# Binder variants against a blue (type 1) copper domain-containing protein

The target is a blue (type 1) copper domain-containing protein.

Target sequence: MRKFLLLSALASLAVSLHAAQKVTITGNDTMQFDTKEFTVETGGKVELEFKNIGKLPKIAMGHNLVILKKGISSLKFGQKIMGMGASATNPLPEASMDDVLAATKLLGPGEVDKITFTAPEPGDYQFVCTFPGHFAMMRGIMVVK

Starting minibinder: SNLDEGKRQQRNLARAQRQMARQVREQLPDPGLRREARRLARVFNAAFLEVLRQQYGLTDEEMRQVIRAGQ

The two are predicted to dock like this:
């Protein structure tokens, strides 16, 4: 009984130390993320999978998921990069990357991308789709506790 | 001014949409997909204008100017 309790406690601690926080988000043909908010634990590994579940071609309805650094407004970021000439073929200009914590590739219909990052300091981190104009409807928050 | 910012954002969208429209014509031969894309663009444009109105606190008259700026 004591050996099983000790092994169970060690296994629980080991899983806790190494467990990745898995997040799945989709974008669709009506310019929506399926989730507007998700929560992760600071310092932990995050594995985020993003899938475009739409059917419209990438050039017309492409989606990415861009997580911004703390304190950056997704609405203002989307407006800024559109003014910088963000396009359906270059939705995230290189000059904007200083504001970006993590980003998926731009996805066409049925495509999937995974990104891995360490959850930063506690706070609210906005995320957005940067396909031209999609920031008006496709925004959300990653809460880091 | 807030009106000038609203007009600028609408012009930026119009530029991006013209570029996208050219690429859609070149790459999407299916008329059904083009029709669906146009339908969704109308829904999107209304939502985008509402975001500008709320963000910049624009009146109905100012919004008419913003719409004109994107034409």
């Amino acid at each position: 009984m004591r050996k099983f309790l000790l092994l169970s406690a060690l296994a629980s601690l080991a899983v806790s130390l190494h467990a990745a926080q898995k997040v799945t988000i989709t974008g669709n043909d009506t310019m929506q993320f399926d989730t507007k908010e998700f929560t992760v634990e600071t310092g932990g590994k995050v594995e985020l999978e993003f899938k475009n579940i739409g059917k419209l071609p990438k050039i017309a309805m492409g989606h990415n998921l861009v997580i911004l650094k703390k304190g950056i407004s997704s609405l203002k970021f989307g407006q800024k990069i559109m003014g910088m000439g963000a396009s359906a073929t270059n939705p995230l200009p290189e000059a904007s990357m200083d504001d970006v914590l993590a980003a998926t590739k731009l996805l066409g219909p049925g495509e999937v991308d995974k990104i891995t990052f360490t959850a930063p300091e506690p706070g609210d981190y906005q995320f957005v789709c940067t396909f031209p104009g999609h920031f008006a409807m496709m925004r959300g928050i990653m809460v880091v506790k | 001014s807030n009106l000038d910012e609203g007009k600028r954002q609408q012009r930026n969208l119009a530029r991006a949409q013209r570029q996208m429209a050219r690429q859609v014509r070149e790459q999407l031969p299916d008329p059904g997909l083009r029709r669906e894309a146009r339908r969704l663009a109308r829904v999107f444009n209304a939502a985008f204008l509402e975001v500008l109105r709320q963000q910049y606190g624009l009146t109905d008259e100012e919004m008419r100017q913003v719409i004109r700026a994107g034409q």

All structures and outcomes described here are computed predictions, not laboratory measurements.

## Step 1: Q55F

Binder Q55, in helix 2, rests against target L75 and hydrogen-bonds to target Q79. What does phenylalanine do here?

Q55F is expected to hurt, so the starting design remains the reference, the best design so far. The variant cannot be placed reliably on the target, but one plausible cost is that phenylalanine cannot make the hydrogen bond.

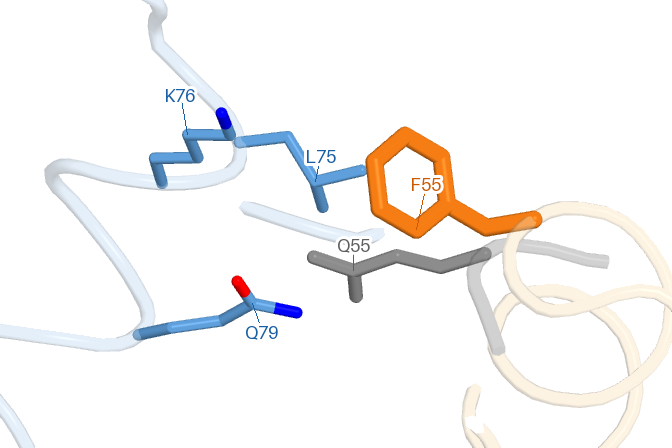
Q55F beside target L75, K76 and Q79, with the old side chain gray, the new one orange and target residues blue. Dashes in these pictures mark polar contacts in a single prediction; the discussion ignores those that don't recur across predictions.

## Step 2: L28V

L28, in the loop between the binder's helices, contacts target P57 and I59. How does the shorter valine fare?

The change is expected to help greatly and enters the reference. V28 keeps target P57 but leaves I59, so a compact hydrophobic residue may simply fit this turn better.

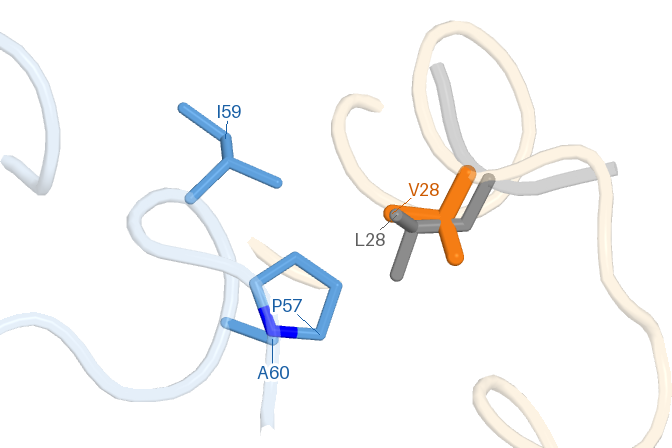
L28V with target P57, I59 and A60.

## Step 3: N12Y + Q27I

In binder helix 1, N12 lies against target M82, while Q27 grazes target I59. What if these amides become tyrosine and isoleucine?

Together they are expected to hurt badly. No dependable binding arrangement emerges, so contacts cannot explain the loss or assign it to either change.

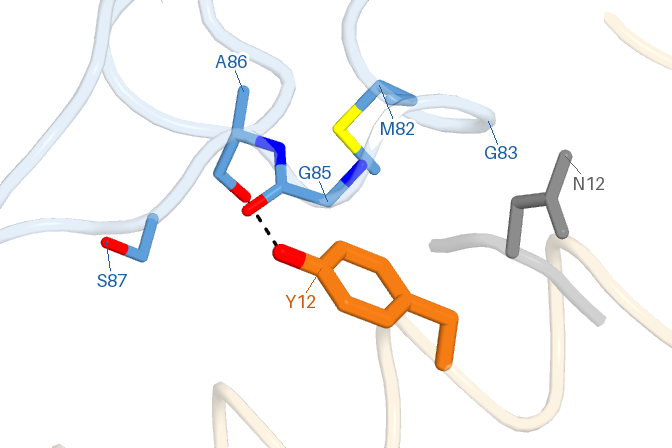
N12Y with target M82, G83, G85, A86 and S87.

## Step 4: Q19E + V51M

Binder Q19, in helix 1, just reaches target S87, and V51, in helix 2, meets target L75 and A136. What follows from glutamate and methionine at these positions?

This pair is expected to help, and both changes are carried forward. E19 has no lasting target contact. M51 meets target F135 and A136, while binder F48 leaves target M82. Flexible methionine may suit this hydrophobic patch, although neither change is tested alone.

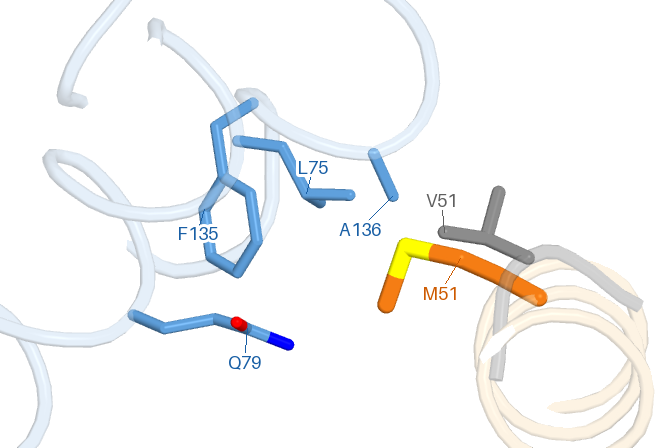
V51M with target L75, Q79, F135 and A136.

## Step 5: R15W

R15, in binder helix 1, brushes target M82. What is the effect of tryptophan here?

It is expected to hurt severely. W15 only skims target G85 and A86, though binder F48 regains target M82. The change probably trades a well-solvated charge for a largely exposed ring.

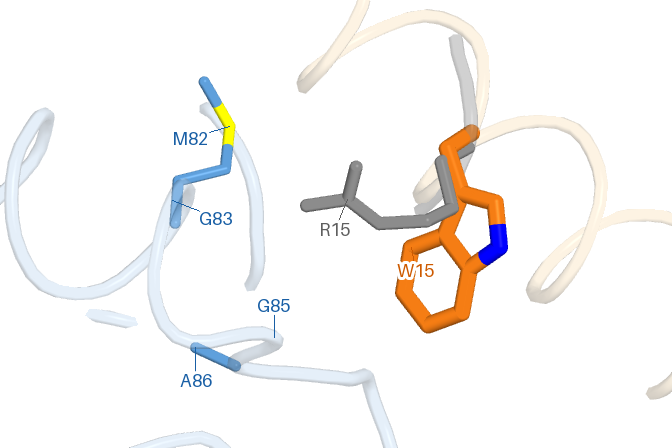
R15W with target M82, G83, G85 and A86.

## Step 6: Q55M

Binder Q55 still touches target L75 and hydrogen-bonds to target Q79. How does methionine, similar in length, compare?

Q55M is expected to hurt. M55 contacts both target residues but lacks the hydrogen bond. Taken with Q55F, this suggests that the polar amide matters more than added hydrophobic surface.

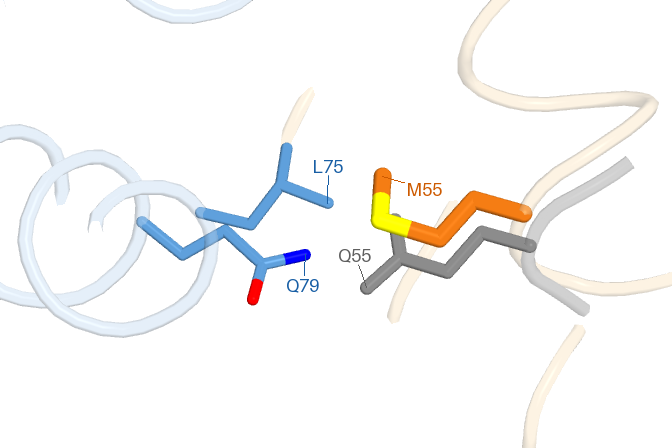
Q55M with target L75 and Q79.

## Step 7: A16L

Binder A16, in helix 1, sits against target P132. What happens when it grows to leucine?

The larger residue is expected to hurt. L16 keeps target P132 and adds M82, while binder F48 gains target M82 and loses A136. Extra bulk may shift how the helices settle on the target.

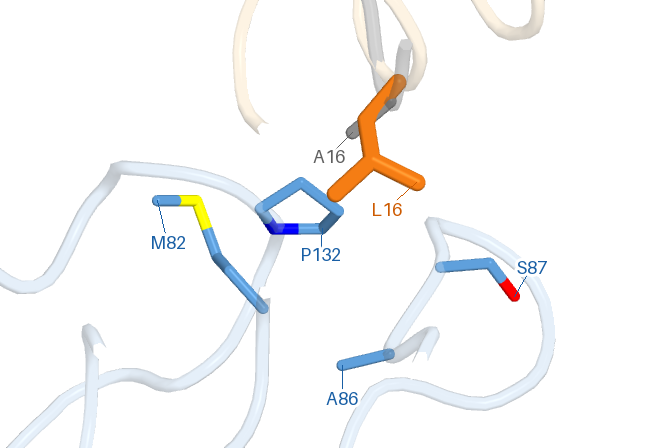
A16L with target M82, A86, S87 and P132.

## Step 8: Q27M

Q27, at the end of binder helix 1, makes only glancing contact with target I59. What does methionine bring?

It is expected to hurt considerably. M27 finds no stable partner on the target. An exposed position may prefer a polar residue, but the contacts do not explain so large a loss.

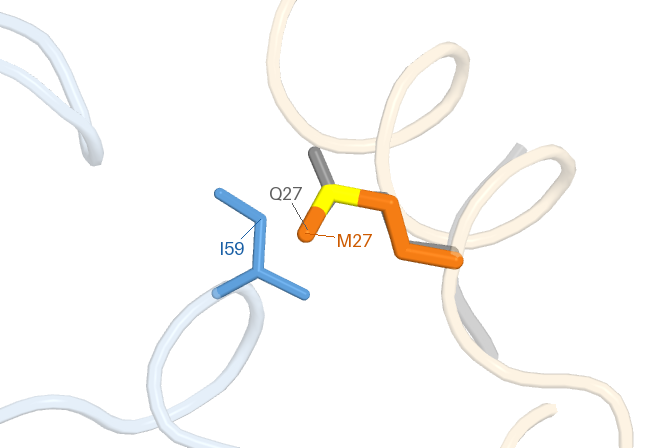
Q27M with target I59.

## Step 9: N12Y + A16I

Binder N12 and A16, a helical turn apart, touch target M82 and P132 respectively. How do tyrosine and isoleucine fare together?

The combination is expected to hurt badly, and the modelled complex is too uncertain to read. Crowding is a possible cause, consistent with A16L, but the two effects cannot be separated.

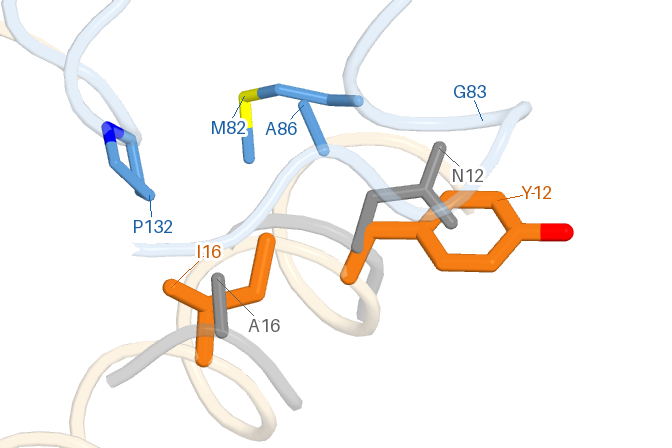
N12Y + A16I with target M82, G83, A86 and P132.

## Step 10: A47W

In the reference, A47 of binder helix 2 lightly touches target M137. What if it becomes tryptophan?

A47W is expected to hurt. The ring lies against target A136 and M137, but binder L40 loses target L56 and M61, and binder M51 loses target F135. The local gain seems to disturb packing along the helix.

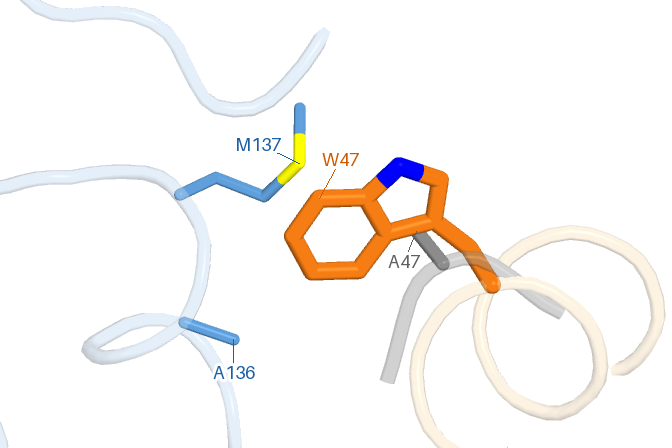
A47W with target A136 and M137.

## Step 11: V24Y

Binder V24, in helix 1, rests on target A60. How does tyrosine do in its place?

This change is expected to hurt a great deal, even though Y24 reaches target P57 and I59 as well as A60. The contacts alone give no explanation, though the ring may be too large to sit comfortably.

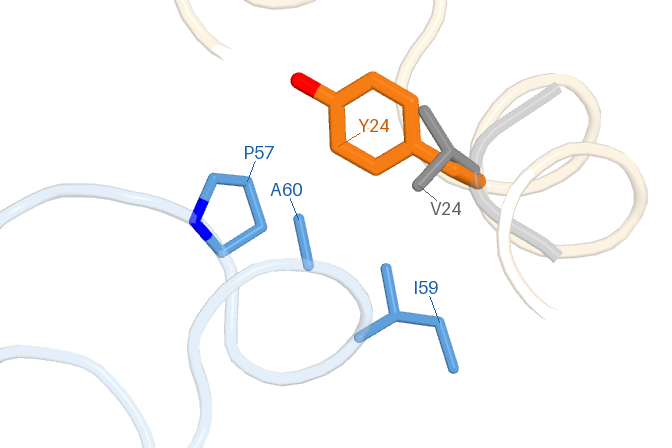
V24Y with target P57, I59 and A60.

## Step 12: Q23M

Q23, in binder helix 1, leans on target I59. What comes of swapping it for methionine?

The swap is expected to make little difference, so the reference keeps Q23. M23 brushes target I59, A88 and T89, and these light touches may roughly offset the firmer contact it gives up.

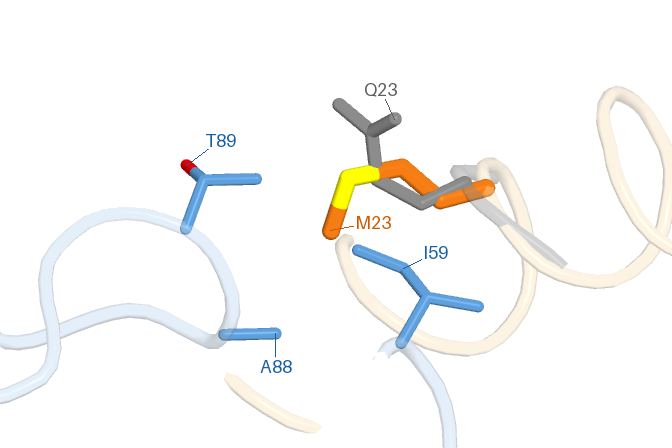
Q23M with target I59, A88 and T89.

## Step 13: N12F

Binder N12 contacts target M82. What does an aromatic ring do here as the only change?

N12F is expected to hurt sharply. F12 covers target M82 and G83, while binder F48 gains target M82 and loses A136. The same shift accompanies A16L, suggesting that bulk on this face of helix 1 unsettles nearby packing.

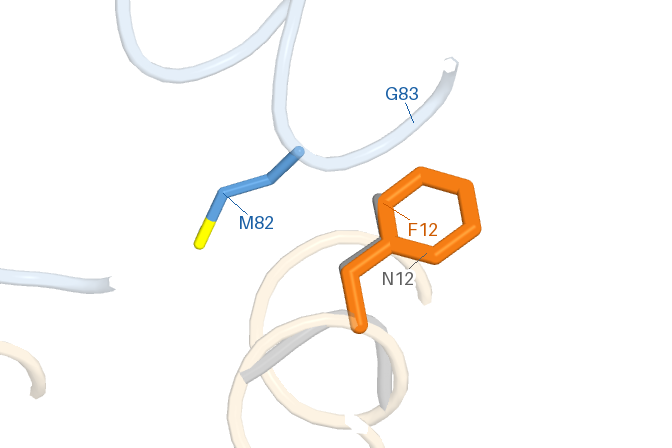
N12F with target M82 and G83.

## Step 14: M51W

Binder M51 lies against target F135 and A136. How does this patch respond to tryptophan?

The change is expected to hurt severely. W51 adds target L75, and binder F44 gains target M137. However, binder Q55 loses its hydrogen bond to target Q79, and binder L33 leaves target P57. The rigid ring probably displaces the helix where methionine can adapt.

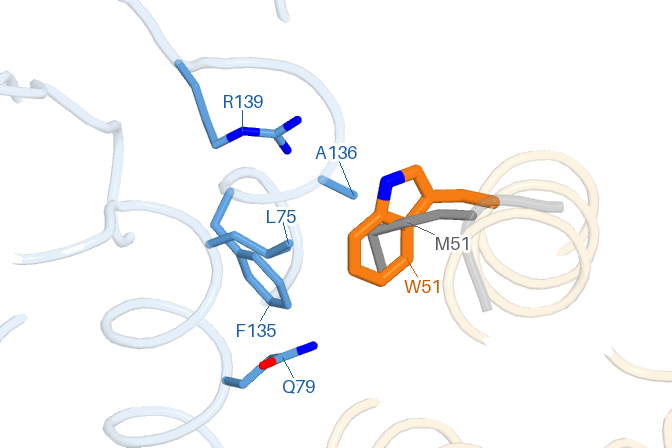
M51W with target L75, Q79, F135, A136 and R139.

## Step 15: N12Y + Y56F

Binder N12 meets target M82, and Y56, in helix 2, grazes target Q79. What if the first becomes tyrosine and the second phenylalanine?

The pair is expected to hurt. Y12 contacts target M82 and G83, F56 still grazes Q79, and binder F48 exchanges target A136 for G133. Given N12F, the ring at position 12 is the likelier cause, though Y56F is never tested alone.

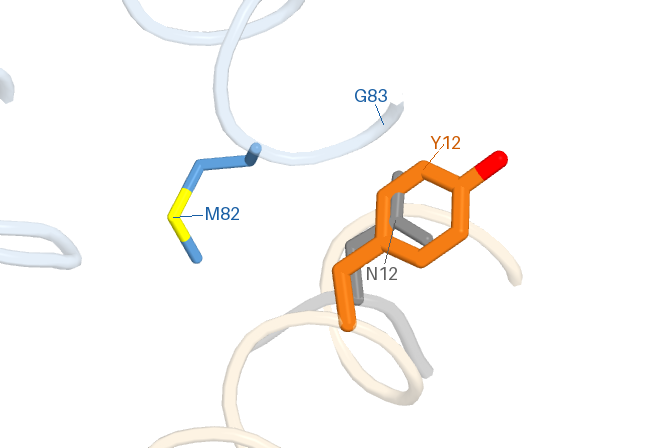
N12Y with target M82 and G83.

## Step 16: F44R

F44, in binder helix 2, presses against target M31, G133 and A136. What happens when arginine replaces it?

F44R is expected to help greatly and joins the reference. R44 keeps target M31 and G133 but not A136. Binder L40 gains target D29 and M31, and binder V43 also reaches M31. Arginine's slimmer chain may let the helix settle closer. Its charge might also suit the acidic target D29, although no salt bridge is seen.

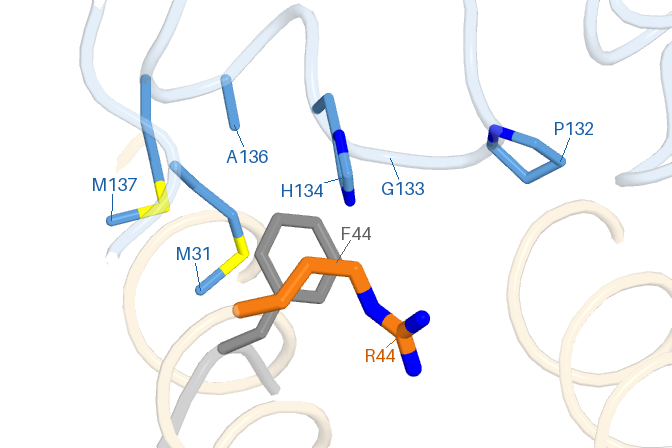
F44R with target M31, P132, G133, H134, A136 and M137.

## The final design

The best design overall carries Q19E + L28V + F44R + V51M and is predicted to be far better than the start.

Final sequence: SNLDEGKRQQRNLARAQREMARQVREQVPDPGLRREARRLARVRNAAFLEMLRQQYGLTDEEMRQVIRAGQ

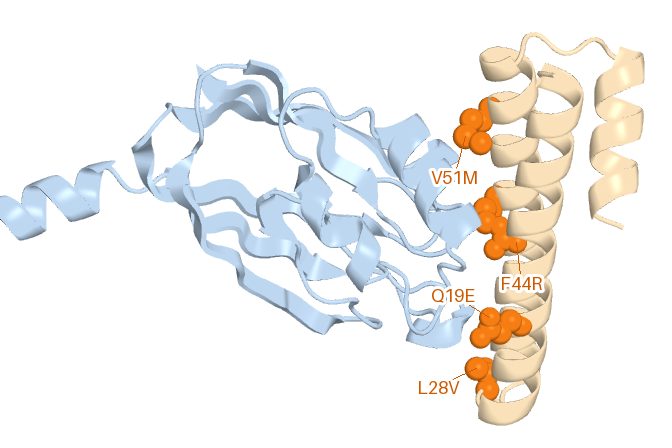
The final complex, with the target pale blue, the binder pale orange and side chains that differ from the start as orange spheres.

## What this target wants from a binder

The predictions favor a largely hydrophobic interface built from side chains of carefully matched size. On binder helix 2, L40, V43 and R44 gather around target M31, with arginine preferred to phenylalanine at position 44. Small A47 meets target M137, while aromatic F48 and flexible M51 cover target F135 and A136. Position 55 does best with glutamine, which hydrogen-bonds to target Q79.

On binder helix 1, Q9 meets target Q79, N12 and L13 lie against target M82, and R15 hydrogen-bonds to that residue's backbone. Binder A16 and M20 share target P132. Further along, binder Q23, V24, V28 and L33 engage the target's P57 to A60 stretch, with compact valines favored at 24 and 28.

The predictions argue against aromatic rings at binder positions 12, 15, 24, 47 and 51, extra bulk at 16, and hydrophobic replacements for Q27 or Q55. A larger side chain often touches more of this target and still fares worse, so a new contact should be weighed against what it displaces.